Researcher: The target is a DUF7079 domain-containing protein from Gammaproteobacteria.

Target sequence: MPPVDEWRVALWRALSELFLDTEPDTLTFDYVARVVLESGYRPEQVRQVLWAELYPVLAANLASVAGEWAGWSDAWLLEHIRPASEPARQGGHGSTAREIRRCWAEIAARLPTGFS

Starting minibinder: SRKEELEKAYKILEEAEEIIFEKLKEYKALAEELAKKGKKMSERDSKEFKELKKLFRSVRGLKRLISEKLKQ

Predicted structure:
Amino acid sequence: MPPVDEWRVALWRALSELFLDTEPDTLTFDYVARVVLESGYRPEQVRQVLWAELYPVLAANLASVAGEWAGWSDAWLLEHIRPASEPARQGGHGSTAREIRRCWAEIAARLPTGFS
Amino acid sequence: SRKEELEKAYKILEEAEEIIFEKLKEYKALAEELAKKGKKMSERDSKEFKELKKLFRSVRGLKRLISEKLKQ
Repeated sequence: MPPVDEWRVALWRALSELFLDTEPDTLTFDYVARVVLESGYRPEQVRQVLWAELYPVLAANLASVAGEWAGWSDAWLLEHIRPASEPARQGGHGSTAREIRRCWAEIAARLPTGFS
Repeated sequence: SRKEELEKAYKILEEAEEIIFEKLKEYKALAEELAKKGKKMSERDSKEFKELKKLFRSVRGLKRLISEKLKQ
């Protein structure tokens, strides 16, 4: 049967949109914010998913010459993404991390106080 | 009916998505072939590739919105 973390997979699917080889748009930010809210995850848990789980695996796609633009399947995510056992650290350095922080700010603006 | 209208809109977006996706595969193949030769895409092709990827994301986002409405 699928994993006990169905909302974690939903968060992986939604947040992975930030790592596609395209510029995210308003529809992307609206979608991600909706999934975050529906998940019931606390702000620190969502930051952990973004920065501790997805970023280490997917950040390289943003540096790729012709990276993935169509997305990753749930099966792929389950195979390659690992739930973090430690609190999220601040993400990496440089332009990739700055872009992810910019995108996160857009999403957080659509969410209750505390998600920034 | 509203359901029929939404399903029709979704199908139209699927067709558009397929057309854009096929063109993106051509640009991806071009980028990869040029990279093997140590070359870059022209500025024109690079800009078109970027714009088509943006259009693809938008179409997919609209499909997602329609799909969500069909579940309501």

All structures and binding effects here are computed estimates that experiments would have to confirm.

In the binder's second helix, Lys53 forms a salt bridge with target Asp21 and rests against Thr22 and Trp69, while Ser58 hydrogen-bonds to target Asp25. Does K53W/S58A make the binder stick better?

Modeller: No, predicted binding is far worse, and no reliable bound structure emerges. Both substitutions remove polar partners of an acidic loop, which may explain it.

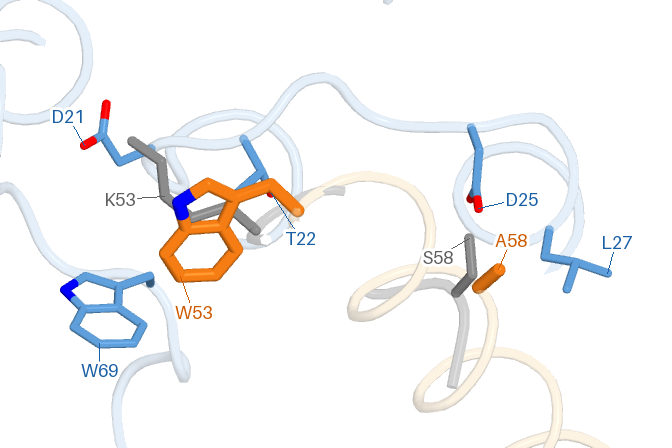
K53W/S58A near target Asp21, Asp25 and Trp69, with old side chains gray, new ones orange and target residues blue. Each close-up shows one of several predicted models, with close polar atoms joined by dashes; the discussion ignores those that don't recur across predictions.

Researcher: Binder Leu24, in the first helix, and Phe56, in the second, both lie against target Trp69, and Phe56 also meets Ala70. Does L24W/F56V favour binding or disfavour it?

Modeller: It is predicted to disfavour it, and the binder's placement is uncertain. Adding bulk on one side of target Trp69 and removing a ring on the other could spoil the fit.

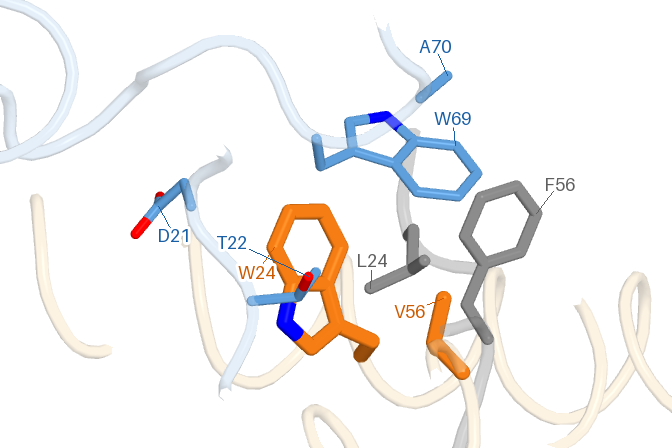
L24W/F56V beside target Trp69 and Ala70.

Researcher: Binder Lys25 only grazes target Trp69. Arg60 pairs with target Glu17 and hydrogen-bonds to Ala70's backbone. What's the binding outcome of K25L/R60Y?

Modeller: A predicted reduction. Leu25 stays peripheral. Tyr60 hydrogen-bonds to target Glu17 and touches Leu20 and Ala70, but that probably cannot replace the salt bridge and several lost backbone hydrogen bonds.

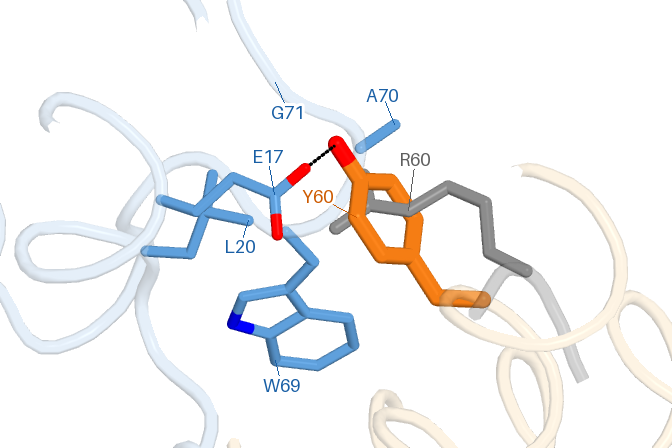
R60Y with target Glu17, Leu20 and Ala70.

Researcher: Binder Arg64 also pairs with target Glu17 and leans on Tyr31, while Phe56 covers target Trp69 and Ala70. How does F56L/R64L fare against the best design so far?

Modeller: It fares worse in the prediction, with no dependable pose. Leucine may offer too little flat surface for those aromatic partners.

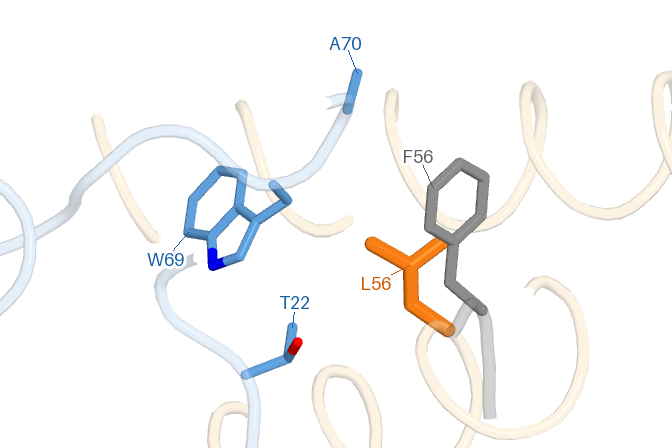
F56L beside target Trp69 and Ala70.

Researcher: If we change those same residues with F56H/R64W, do we lose affinity?

Modeller: No, we are predicted to gain it, so this becomes the best design so far. His56 keeps a ring against target Trp69 and Ala70. Trp64 gives up the salt bridge but spreads over Asp30, Tyr31 and Arg34 on a target helix. That broader packing may outweigh the polar contacts lost, though neither substitution appears alone.

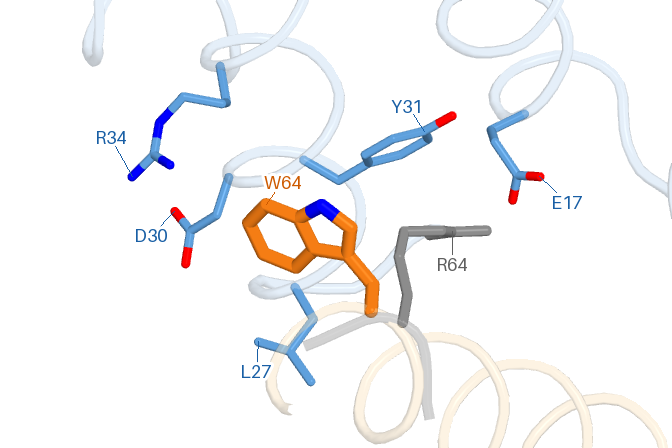
R64W with target Glu17, Asp30, Tyr31 and Arg34.

Researcher: Binder Arg57 forms a salt bridge with target Glu17, hydrogen-bonds to Thr22, Thr28 and the backbones of Glu17 and Glu23, and lies along the loop there. Does R57V tighten binding?

Modeller: No, this mutant is predicted to bind far worse and has no credible docked arrangement. Valine lacks arginine's reach, charge and hydrogen-bond donors, so the whole network presumably goes.

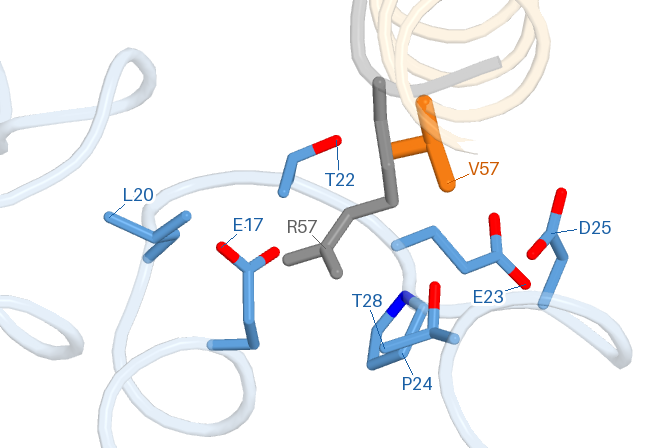
R57V amid target Glu17, Thr22, Glu23 and Thr28.

Researcher: Binder Leu24 touches target Trp69, while Glu32 has no consistent partner. Is L24R/E32D favourable or unfavourable?

Modeller: Strongly unfavourable by prediction, leaving the pose unresolved. Arginine may crowd target Trp69, and aspartate suits helices less well than glutamate.

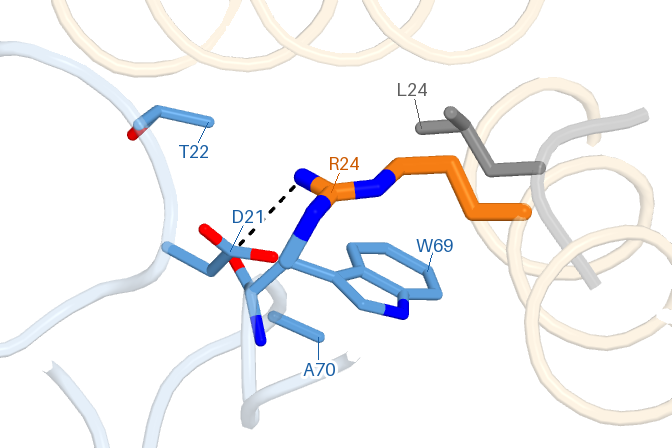
L24R near target Trp69 and Ala70.

Researcher: What comes of L24F/K53E/R57M? It alters Leu24 beside target Trp69, along with Lys53 and Arg57, the partners of target Asp21 and Glu17.

Modeller: A large predicted reduction, without a trustworthy complex. Glu53 would probably repel target Asp21, and methionine cannot reproduce arginine's hydrogen bonds. Phe24's share is unclear.

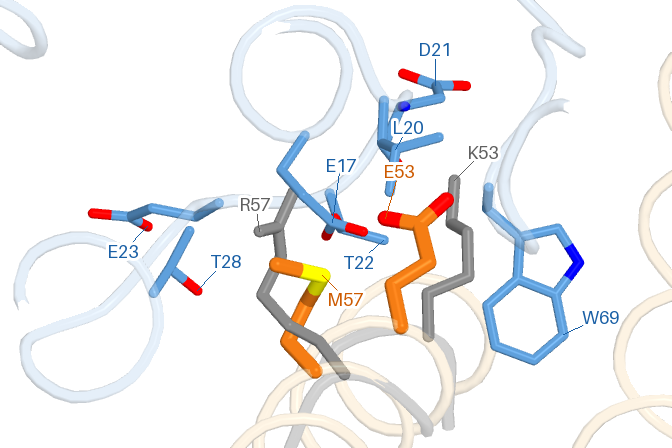
K53E/R57M near target Glu17, Asp21 and Glu23.

Researcher: Binder Lys28 lies on target Trp69, Lys25 skims it, and Trp64 covers target Asp30, Tyr31 and Arg34. How does K25G/K28F/W64Y compare with the best design so far?

Modeller: It is expected to fare far worse, and no convincing pose forms. Glycine may loosen the first helix, phenylalanine cannot hydrogen-bond to the target loop, and tyrosine is smaller than tryptophan. Any of these could contribute.

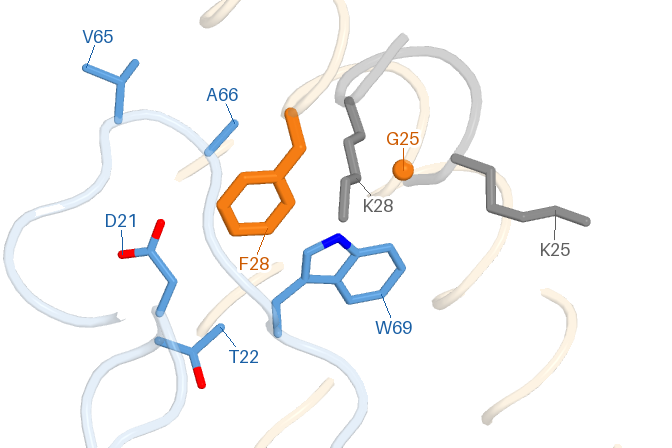
K25G/K28F near target Ala66 and Trp69.

Researcher: Does K28H alone, replacing that lysine against target Trp69, cost affinity?

Modeller: No, computed affinity rises, and we carry this forward. His28 nestles against target Ala66 and hydrogen-bonds to Trp69, while binder Lys53 regains its bond to target Asp21's backbone. A compact ring that can hydrogen-bond seems to suit this loop.

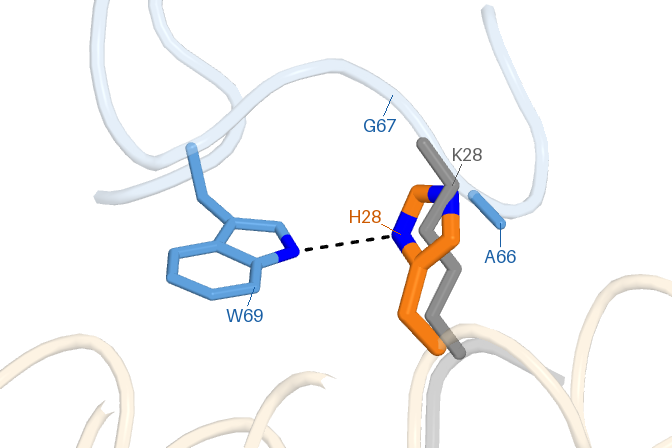
K28H beside target Ala66, Gly67 and Trp69.

Researcher: Binder Ile20 has no steady contact, Leu24 meets target Trp69, and Glu68 pairs with target Arg34 but sits near Glu38. Does I20V/L24G/E68W make the binder stick better?

Modeller: Yes, predicted binding improves, making this the best design so far. Trp68 lies against target Arg34, and the like-charge pairing with Glu38 disappears. Val20 and Gly24 only brush target Trp69, but His28 now rests on it and bonds to the backbones of target Ala66 and Gly67. The smaller residues may let that loop settle closer.

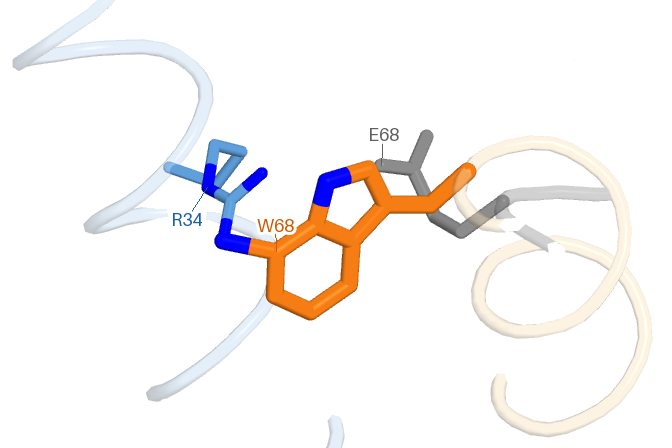
E68W beside target Arg34.

Researcher: Binder Ala16 makes no lasting contact, and Ser58 now just skirts target Asp25 and Leu27. Does A16K/S58K help or hinder binding?

Modeller: It is predicted to help, so both substitutions stay. Neither lysine makes a firm contact, though binder Arg57 gains a bond to target Thr22's backbone. Extra positive charge may suit the acidic surface, but the contacts don't really explain the gain.

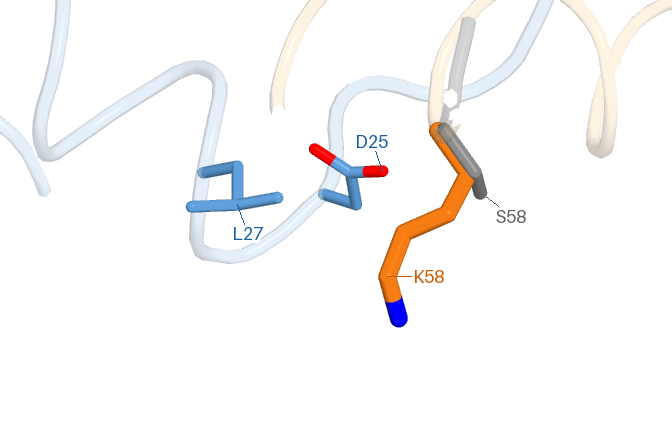
S58K near target Asp25 and Leu27.

Researcher: Binder Glu32 and Gly61 lightly touch target Ala66 and Leu27, respectively, and Arg57 holds its network around target Glu17. What's the outcome of E32T/R57T/G61S?

Modeller: A large drop in predicted binding. Thr32 stays marginal, and Ser61 meets target Leu27 and bonds to Thr28. Thr57 keeps only a hydrogen bond to target Thr22, and binder Trp64 slips off target Asp30 and Arg34. Losing arginine is the likeliest cause, given R57V.

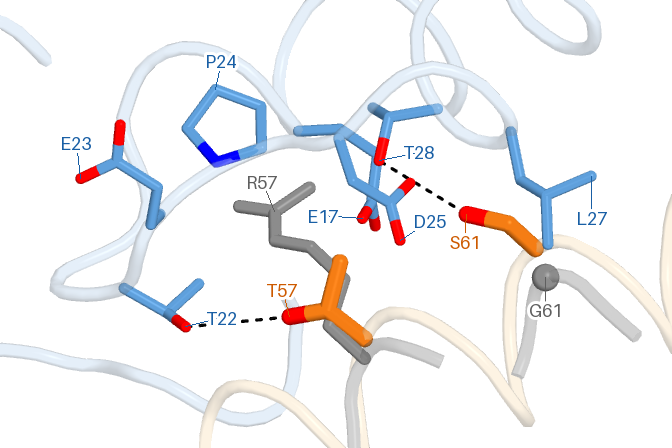
R57T/G61S near target Glu17, Thr22, Leu27 and Thr28.

Researcher: Binder Arg60 links target Glu17 with Ala70's backbone. How does R60K fare against the best design so far?

Modeller: About equally in the prediction, so Arg60 stays. Lysine makes the same salt bridge and hydrogen bond, suggesting that either long, positive side chain will serve.

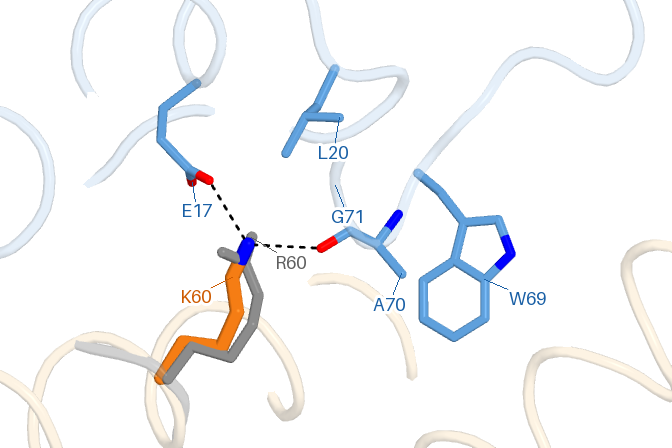
R60K between target Glu17 and Ala70.

Researcher: Binder His56 sits on target Trp69 and Ala70, and Trp64 on target Asp30, Tyr31 and Arg34. With H56E/W64F, do we lose affinity?

Modeller: Yes, predicted affinity falls sharply, and the binding mode becomes uncertain. Glutamate swaps a ring for a negative charge near an acidic surface, and phenylalanine probably covers less of the target helix.

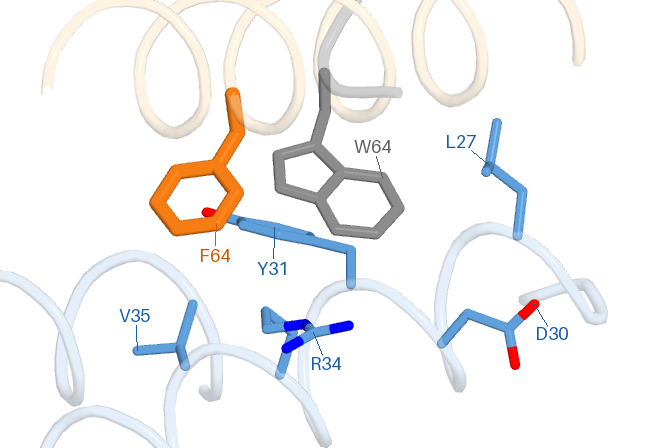
W64F near target Asp30, Tyr31 and Arg34.

Researcher: Binder His28 bonds to the backbones of target Ala66 and Gly67, and Arg57 to target Glu17 and the adjoining loop. Does H28S/R57Y strengthen binding?

Modeller: No, the mutant is computed to bind far worse. Ser28 hardly reaches its loop. Tyr57 fits along the other loop and bonds to target Thr28 and Glu17's backbone, but has no salt bridge. Binder lysines find new partners in target Glu23 and Asp25, apparently without compensating.

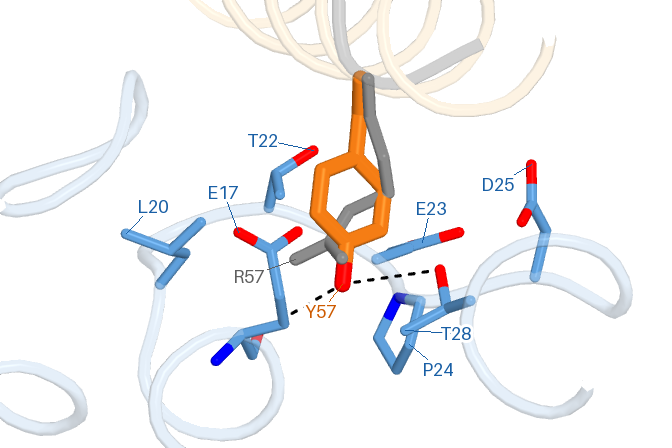
R57Y among target Glu17, Thr22, Glu23 and Thr28.

Researcher: Binder Glu32 grazes target Ala66, and His56 contacts target Trp69 and Ala70. Does E32M/H56I favour binding?

Modeller: The prediction is that it disfavours it. Met32 settles against target Ala66, while Ile56 keeps Trp69 but loses Ala70. A flat ring may span both better, consistent with the other mutants at 56.

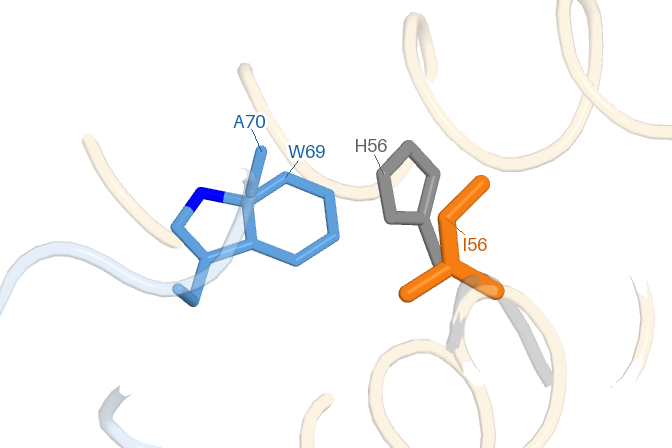
H56I beside target Trp69 and Ala70.

Researcher: Binder Gly24 scarcely meets target Trp69, and Trp68 rests on target Arg34. What results from restoring the starting residues with G24L/W68E?

Modeller: A reduction in predicted binding. Leu24 regains target Trp69, but His28 loses its bonds to the target backbone. Glu68 recovers its salt bridge with target Arg34, along with the likely repulsion from Glu38. So the Gly24 and Trp68 pair matters, though their shares are unknown.

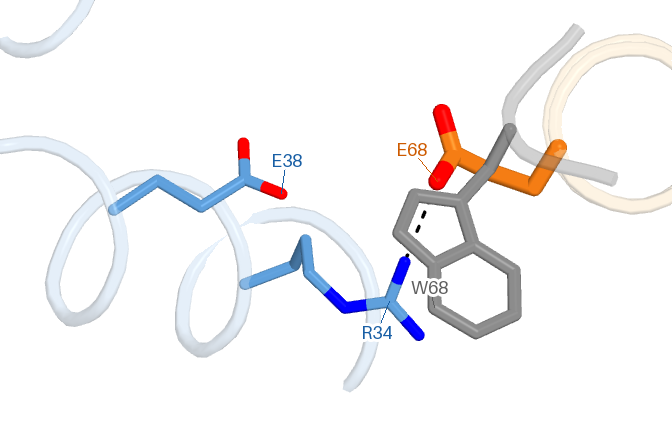
W68E near target Arg34 and Glu38.

Researcher: Binder Leu65 just reaches target Leu27, and Arg57 ties target Glu17 to the acidic loop. How does R57M/L65I compare with the best design so far?

Modeller: It is predicted to fare worse. Ile65 fits against target Leu27, but Met57 makes only glancing contacts, and Trp64 shifts from target Asp30 and Arg34 toward Glu17. Length without charge or hydrogen bonds seems insufficient at 57.

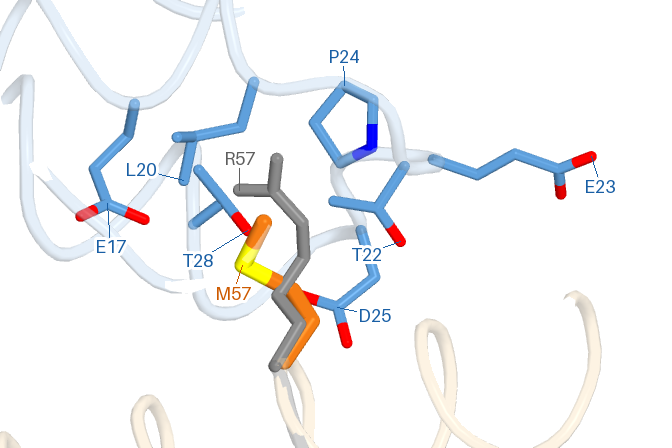
R57M amid target Glu17, Thr22, Glu23 and Thr28.

Researcher: Which design is best overall?

Modeller: The one carrying A16K/I20V/L24G/K28H/F56H/S58K/R64W/E68W. It is predicted to bind far better than the start, with a confidently modelled interface.

Final sequence: SRKEELEKAYKILEEKEEIVFEKGKEYHALAEELAKKGKKMSERDSKEFKELKKLHRKVRGLKWLISWKLKQ

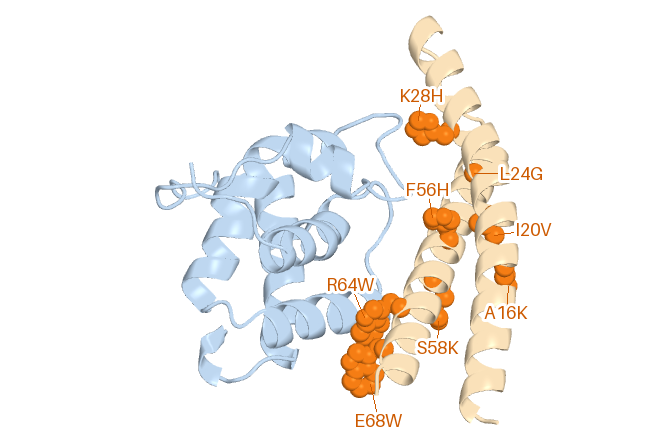
The final complex, with the target pale blue, the binder pale orange and side chains that differ from the start as orange spheres.

Researcher: What does this target want from a binder?

Modeller: The predictions favour positive, hydrogen-bonding side chains facing its acidic patch. That means arginine at binder position 57 for target Glu17 and the following loop, lysine at 53 for target Asp21, and arginine or lysine at 60.

Around target Trp69 they favour rings: binder Phe21, Phe49 and His56, plus His28 bonding to the loop backbone, with little bulk at 24. Along the target helix they favour binder Leu62 against Leu27, and tryptophans at 64 and 68 over Asp30, Tyr31 and Arg34.

They argue most clearly against replacing Arg57. Acidic residues at 53, 56 or 68, large ones at 24, aliphatic ones at 56 and smaller ones at 64 also look unwise, though those were only seen alongside other substitutions.